# Side chain by side chain: a minibinder for an archaeal DUF371 protein

The target was a DUF371 domain-containing protein from a Candidatus Woesearchaeota archaeon, possibly one domain of the full protein.

Target sequence: MDKTKHKIQFIAHGHENLLATHPRTFEFTKDKHLTKQGDCIIGVSATFDIDEIKKLGLKDNQKILIEISCNEKSDEITAYYNVGFTNNHEMVIRITDYKDQRTFAVKADKSSLEINRELVEMMKDDKNKIDVLIEKSYL

The binder was an 88-residue minibinder.

Starting sequence: HKKPMTEKQKVKKEEALLFLKQAKDYVKKHPQKYKELFIQNAEKLIEEMKNVKSSEDVEELVLHAEDFGFDVAAEGGMTIDEFMKEVQ

Here is the predicted structure of the unmutated complex.
Amino acid sequence: MDKTKHKIQFIAHGHENLLATHPRTFEFTKDKHLTKQGDCIIGVSATFDIDEIKKLGLKDNQKILIEISCNEKSDEITAYYNVGFTNNHEMVIRITDYKDQRTFAVKADKSSLEINRELVEMMKDDKNKIDVLIEKSYL
Amino acid sequence: HKKPMTEKQKVKKEEALLFLKQAKDYVKKHPQKYKELFIQNAEKLIEEMKNVKSSEDVEELVLHAEDFGFDVAAEGGMTIDEFMKEVQ
Repeated sequence: MDKTKHKIQFIAHGHENLLATHPRTFEFTKDKHLTKQGDCIIGVSATFDIDEIKKLGLKDNQKILIEISCNEKSDEITAYYNVGFTNNHEMVIRITDYKDQRTFAVKADKSSLEINRELVEMMKDDKNKIDVLIEKSYL
Repeated sequence: HKKPMTEKQKVKKEEALLFLKQAKDYVKKHPQKYKELFIQNAEKLIEEMKNVKSSEDVEELVLHAEDFGFDVAAEGGMTIDEFMKEVQ
């Protein structure tokens, strides 16, 4: 059994307007455009795929680990999967337990404001690739 | 067994309901900025807030209304403060 099929792996790209200062959320988007008012966005042109995510069969409220890296800087966020996530354009992670169809995970231990600032600095360059790995967190 | 809302929490509930209705109206007036899901989310939150009876549940629903407000502001290209001025 190939254990790599129990992981979500995708890329996103940096953007000069990326602030990562939102107090409640962070987000990956498939959009290429970002203004500074989109202060929850931590990656643009993201390559996640809803069909691949759903094939993993993650249970509602499964504890997950989100690993984000860019140019040798990294951070880790824990959260709980929302089985109601169906949006193939925006992936939102929230510190609250508010679930809508854009909400990938809830009860996160970090919002965009709390993500490592050295990592965020690397994310401000649109030439930089952002690697995202999401996996089950074992209890 | 959940505790009933306090009088302060009943006021919070009424204020959150007003905000959600104002946000829904704003979203409906700007269909080029907002997809239908924003209207659906507002309607769901309004219904949940109308029916809330417990102290713990109302505090959680107020946080959900705040998150919705942040979502609407961001999608509309606004800070939350700018959005609040637009709906009031």

The site consisted mostly of target loops, including His22 to Arg24 and Thr96 to Arg102, with Glu90 and Arg94 contributed by strands. The binder met this charge-rich surface with its second and third helices. Every structure and effect described here was predicted, and none came from a binding measurement.

Each step applied one or more swaps to the running best, initially the starting design.

## 1. p.Phe70Thr

The predicted outcome of p.Phe70Thr for engagement of the target was a loss. Phe70, on the binder's third helix, had rested against target His22, Pro23 and Arg24. Threonine reached only His22, and binder Leu37 also lost contact with target Gln101. The short side chain probably covered too little of the loop, and the swap was dropped.

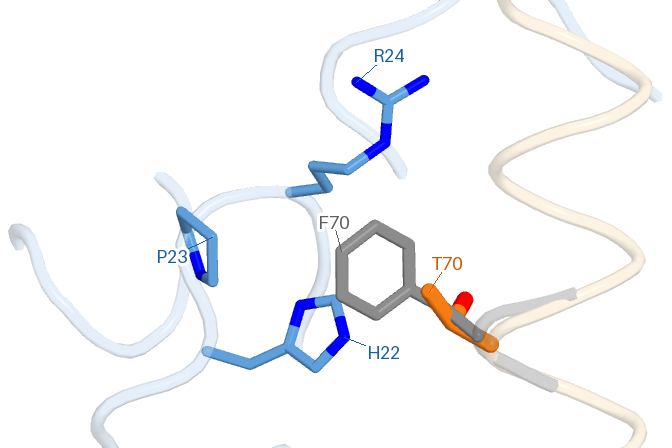
The p.Phe70Thr swap beside target His22, Pro23 and Arg24, with the old side chain gray, the new one orange and target residues blue. The close-ups each come from a single predicted structure, whose polar contacts are dashed; some don't hold up in repeat predictions, and the text doesn't count them.

## 2. p.Glu60Asn

With p.Glu60Asn, the binder ended up binding better in the prediction. Glu60, on the third helix, had held a negative charge close to target Asp97. Neutral asparagine formed a hydrogen bond with that aspartate, apparently turning repulsion into attraction. This variant became the running best.

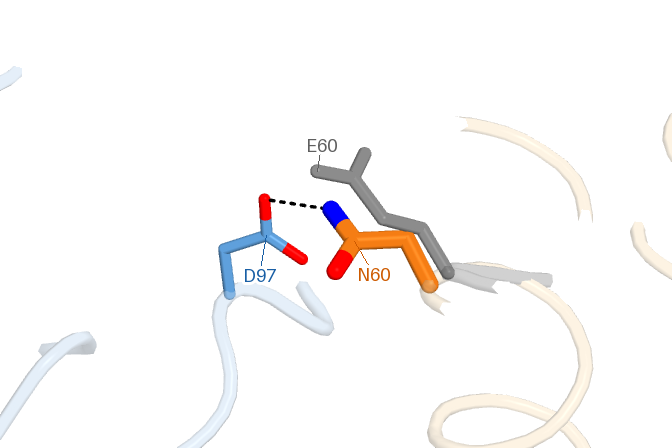
The p.Glu60Asn swap beside target Asp97.

## 3. p.Gly77Leu

For the p.Gly77Leu variant, the computed strength of binding stayed about the same. Gly77, in a binder loop, had grazed target Gln37, and leucine merely brushed Thr35 as well. Such glancing contact probably buried little of the added hydrophobic surface. Glycine stayed.

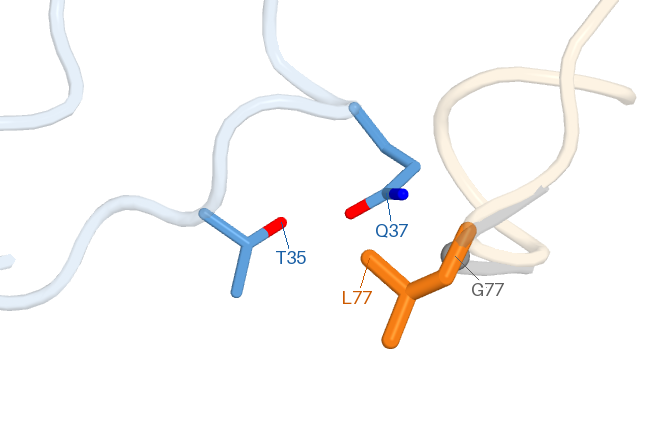
The p.Gly77Leu swap near target Thr35 and Gln37.

## 4. p.Phe70Arg and p.Asp71Glu

In the variant with p.Phe70Arg and p.Asp71Glu, predicted recognition of the target was far poorer than in the running best. Binder Phe70 had covered the target's His22 loop, while Asp71 formed salt bridges with target Arg94 and Arg102. The variant could not be placed reliably. Arginine may have repelled target Arg24, or the longer glutamate may have overshot its partners. Both swaps were discarded.

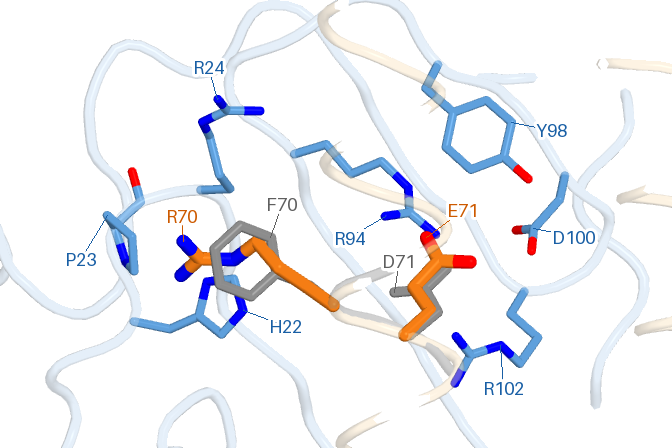
The p.Phe70Arg and p.Asp71Glu variant laid onto the earlier pose, with target His22, Arg24, Arg94 and Arg102 among the residues drawn.

## 5. p.Lys44Glu

If p.Lys44Glu went ahead, the running best was expected to be roughly matched as a binder. Lys44, on the second helix, had only skimmed target Lys99, and glutamate made no lasting contact. The position seemed too peripheral for a charge reversal to matter, so lysine remained.

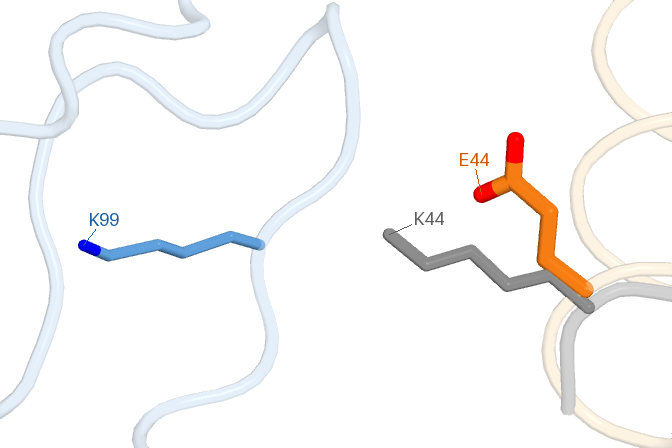
The p.Lys44Glu swap near target Lys99.

## 6. p.Asp67His

The modelled outcome of p.Asp67His was a large loss. Asp67, on the third helix, had formed a salt bridge with target Arg24, hydrogen-bonded to Thr96 and nestled against Thr96 and Tyr98. With histidine, no dependable binding arrangement emerged. A bulkier side chain without the negative charge probably could not fill those roles, and aspartate was retained.

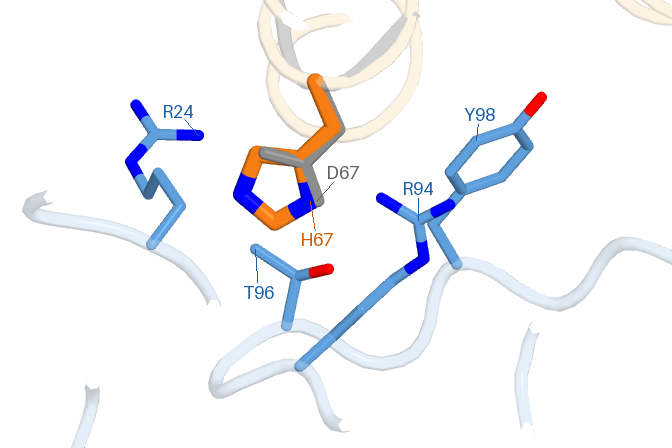
The p.Asp67His variant laid onto the earlier pose, with target Arg24, Arg94, Thr96 and Tyr98.

## 7. p.Asn41Tyr and p.Leu63Glu

As for p.Asn41Tyr with p.Leu63Glu, the binder was predicted to bind far worse. Asn41, on the second helix, had hydrogen-bonded to target Asp100, while Leu63, on the third, lightly touched target Arg24 and Thr96. The variant's position on the target was uncertain. Either a bulky ring replacing the amide or a charge replacing leucine could have been responsible, and neither was kept.

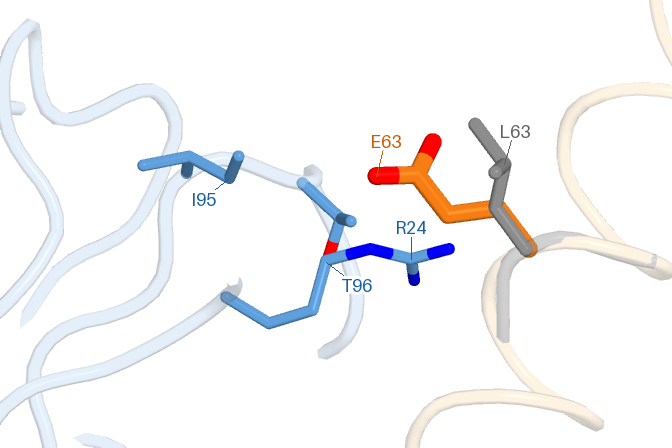
The p.Leu63Glu swap, with the variant laid onto the earlier pose beside target Arg24, Ile95 and Thr96.

## 8. p.Glu66Ile and p.Phe70Leu

For the variant with p.Glu66Ile and p.Phe70Leu, the predicted strength of binding shrank. Binder Glu66 had formed a salt bridge with target Arg24, which isoleucine only grazed. Leu70 brushed target His22 and Arg24 and missed Pro23, where phenylalanine had sat snugly. Both swaps loosened contact with the same loop, so their costs could not be separated. The pair was dropped.

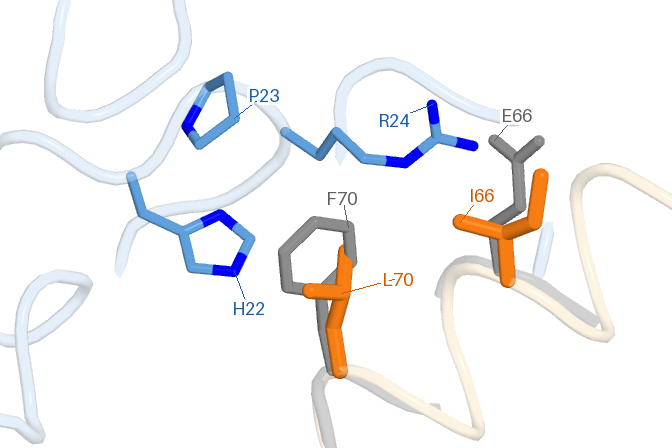
The p.Glu66Ile and p.Phe70Leu swaps beside target His22, Pro23 and Arg24.

## 9. p.Asp71Asn

In the p.Asp71Asn variant, computed recognition of the target was far poorer than in the running best, and no trustworthy complex emerged. Asparagine is nearly aspartate's size but lacks its charge. This suggested that the salt bridges from binder Asp71 to target Arg94 and Arg102 far outweighed any repulsion from nearby target Asp100. Aspartate stayed.

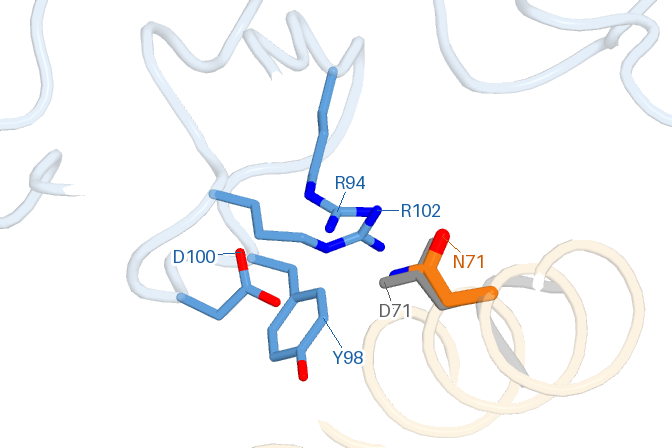
The p.Asp71Asn variant laid onto the earlier pose, with target Arg94, Tyr98, Asp100 and Arg102.

## 10. p.Glu36Ala and p.Leu37Glu

With p.Glu36Ala and p.Leu37Glu in place, the running best was expected to be about equalled. Position 36, on the second helix, had no persistent target contact either way. Binder Leu37 had leaned on target Gln101 and Arg102, whereas glutamate only skimmed these and Asn87. Binder Asn41 also lost its hydrogen bond to target Asp100. The thinner contacts did not explain the level result, and neither swap was adopted.

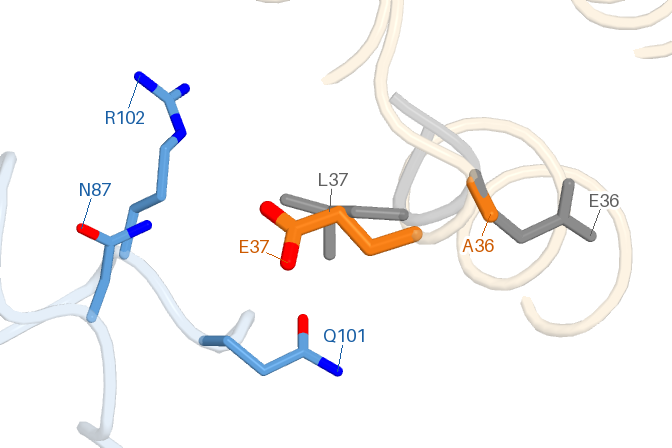
The p.Glu36Ala and p.Leu37Glu swaps, with target Asn87, Gln101 and Arg102.

## 11. p.Leu37Met and p.Phe70Tyr

The predicted outcome of p.Leu37Met with p.Phe70Tyr was an improvement. Binder Met37 lay against target Gln101 and Arg102, as leucine had, and Tyr70 kept phenylalanine's contacts with target His22, Pro23 and Arg24. Flexible methionine may have fitted more closely, or tyrosine's hydroxyl may have suited the polar loop, but the unchanged partners could not show which. Both swaps entered the running best.

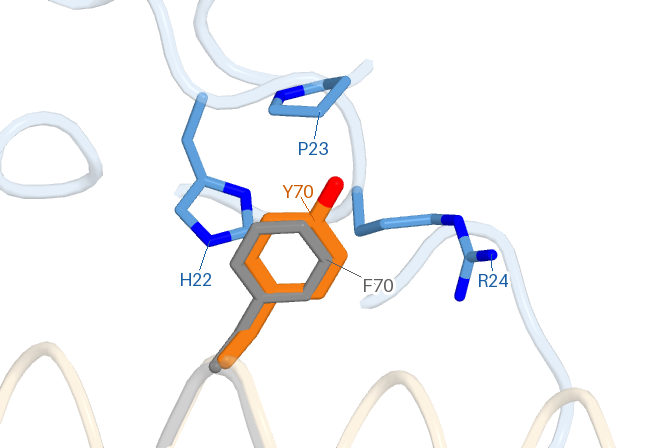
The p.Phe70Tyr swap beside target His22, Pro23 and Arg24.

## 12. p.Leu63Phe

With p.Leu63Phe, the binder ended up binding far worse in the model. Both side chains only grazed target Arg24, but the binder shifted on the target, and its His64 no longer pressed against target Asp97. The rigid ring may have been hard to accommodate in the original arrangement. Leucine was retained.

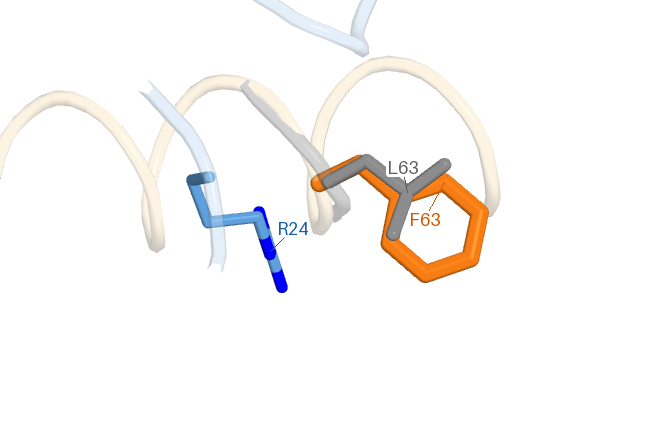
The p.Leu63Phe swap beside target Arg24.

## 13. p.His30Arg and p.Ala73Gly

For the variant with p.His30Arg and p.Ala73Gly, the expected strength of binding was little changed. Neither position, in a binder loop and the third helix respectively, held a steady target contact before or after. Elsewhere, binder Lys33 gained salt bridges to target Asp31 and Glu90, and binder Tyr34 settled against Glu90. These additions brought no evident benefit, and the pair was set aside.

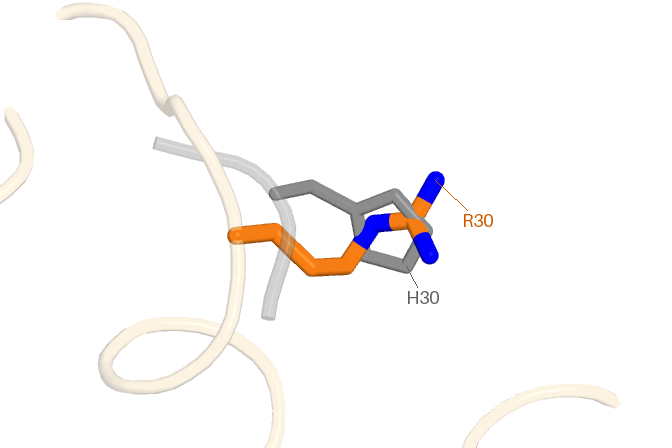
The p.His30Arg swap, with no target residue close enough to be drawn.

## 14. p.His30Arg and p.Lys33Arg

In the variant with p.His30Arg and p.Lys33Arg, predicted recognition improved over the running best. Binder Arg30 again had no lasting partner. In the same loop, Arg33 formed salt bridges with target Asp31 and Glu90, which the running best's lysine had not held. Binder Tyr34 also came to rest on target Glu90 and Arg102, and binder Phe68 on target Tyr98.

Arginine's broad charged tip may have spanned the acids better than lysine did in step 13, though p.Lys33Arg was never tried alone. Both swaps were carried forward.

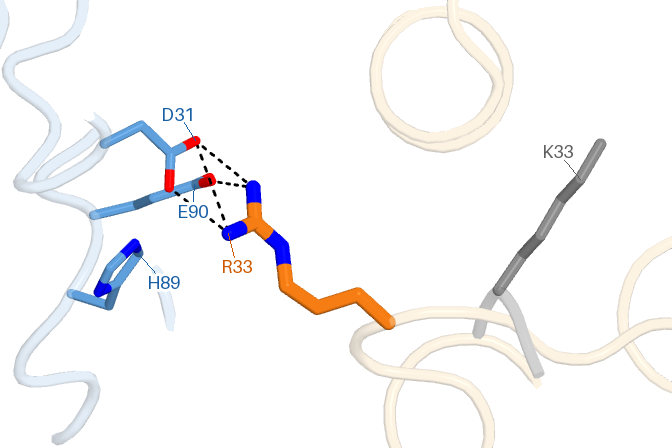
The p.Lys33Arg swap, with the old binder laid onto the new pose beside target Asp31, His89 and Glu90.

## 15. p.His64Phe and p.Met78Ile

If p.His64Phe and p.Met78Ile went ahead, the running best was predicted to be much the better binder. On the third helix, Phe64 still lay against target Asp97 and Tyr98 but could not make histidine's hydrogen bond to Asp97. Binder loop position 78 lost its faint contact with target Gln37. The binder's Arg33 salt bridges and Tyr34's contact with target Glu90 also vanished. The missing hydrogen bond was a plausible but unproven cause, and both swaps were discarded.

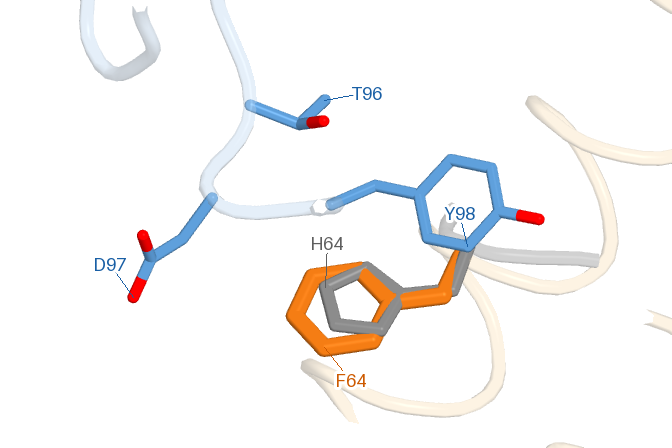
The p.His64Phe swap beside target Thr96, Asp97 and Tyr98.

## 16. p.Met37Gln

The computed outcome of p.Met37Gln was a loss. Binder Met37 had stretched along target Asp100, Gln101 and Arg102, whereas glutamine engaged only Gln101, albeit with a hydrogen bond. The binder's Arg33 salt bridges and Tyr34's contact with target Glu90 disappeared too. Since glutamate had been tolerated here in step 10, before those loop contacts existed, their loss may have mattered more than polarity itself. Methionine stayed.

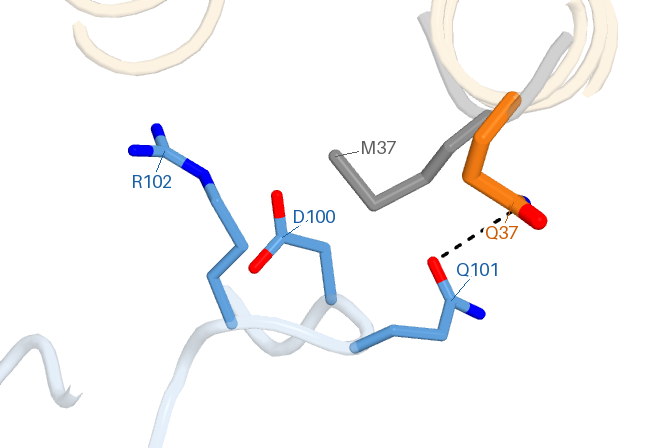
The p.Met37Gln swap beside target Asp100, Gln101 and Arg102.

## 17. p.His64Phe and p.Asp71His

As for p.His64Phe with p.Asp71His, predicted binding was far worse, with no credible placement on the target. The swaps removed the binder groups that had hydrogen-bonded to target Asp97 and bridged target Arg94 and Arg102. Losing the charge at position 71 might have sufficed, given step 9. Neither swap was kept.

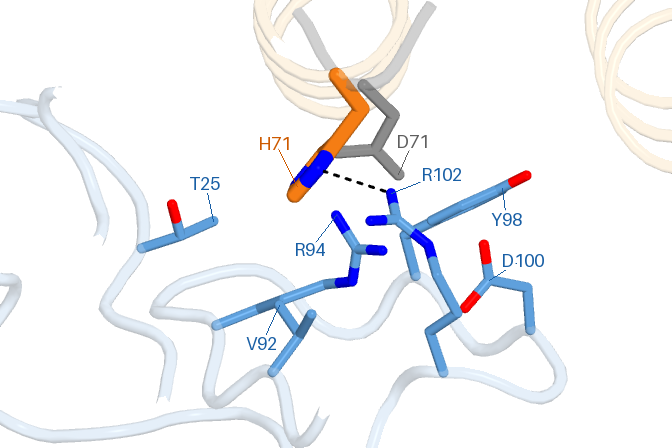
The p.Asp71His swap, with target Arg94, Tyr98, Asp100 and Arg102 among the residues drawn.

## 18. p.Met37Trp and p.Asp67Tyr

For the variant with p.Met37Trp and p.Asp67Tyr, the modelled strength of binding fell sharply, and its placement was unresolved. Large rings replaced binder Met37, which had lined target Asp100 to Arg102, and Asp67, which had linked target Arg24 and Thr96. The result echoed step 6, though tryptophan may also have contributed. Both swaps were dropped.

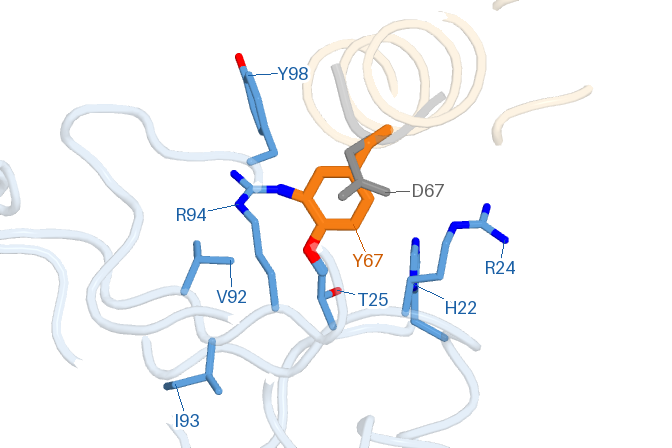
The p.Asp67Tyr swap, with target Arg24, Arg94 and Tyr98 among the residues drawn.

## What this target wants from a binder

The overall best was the design from step 14, carrying p.His30Arg, p.Lys33Arg, p.Leu37Met, p.Glu60Asn and p.Phe70Tyr. It was predicted to bind far better than the starting design, with a confidently modelled interface.

Final sequence: HKKPMTEKQKVKKEEALLFLKQAKDYVKKRPQRYKEMFIQNAEKLIEEMKNVKSSEDVENLVLHAEDFGYDVAAEGGMTIDEFMKEVQ

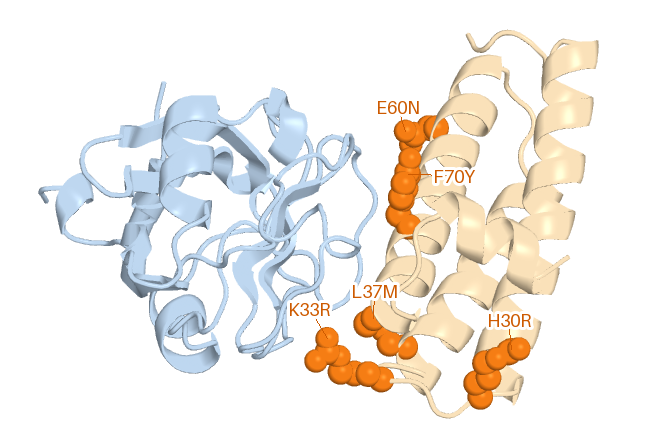
The final complex, with the target pale blue, the binder pale orange and side chains that differ from the start as orange spheres.

Above all, the predictions favored aspartates at binder positions 67 and 71, facing target Arg24 and the Arg94 and Arg102 pair respectively. They also favored an aromatic ring at binder position 70 against the target's His22 loop. Opposite target Asp97, they preferred a neutral hydrogen-bond donor, asparagine, at position 60, and probably histidine at 64.

Around that core, the best predictions had binder Met37 along target Asp100 to Arg102, and binder Arg33 between target Asp31 and Glu90, though both arrived in paired swaps. Binder Asn41 and Glu66 supplied further polar links, while binder Leu45 and Phe68 rested on target Tyr98.

The predictions argued against replacing either key aspartate, shrinking the ring at binder position 70, putting phenylalanine at 63 or glutamine at 37, or leaving an acid at 60. Swaps at the binder's fringe, positions 44 and 77, made little predicted difference.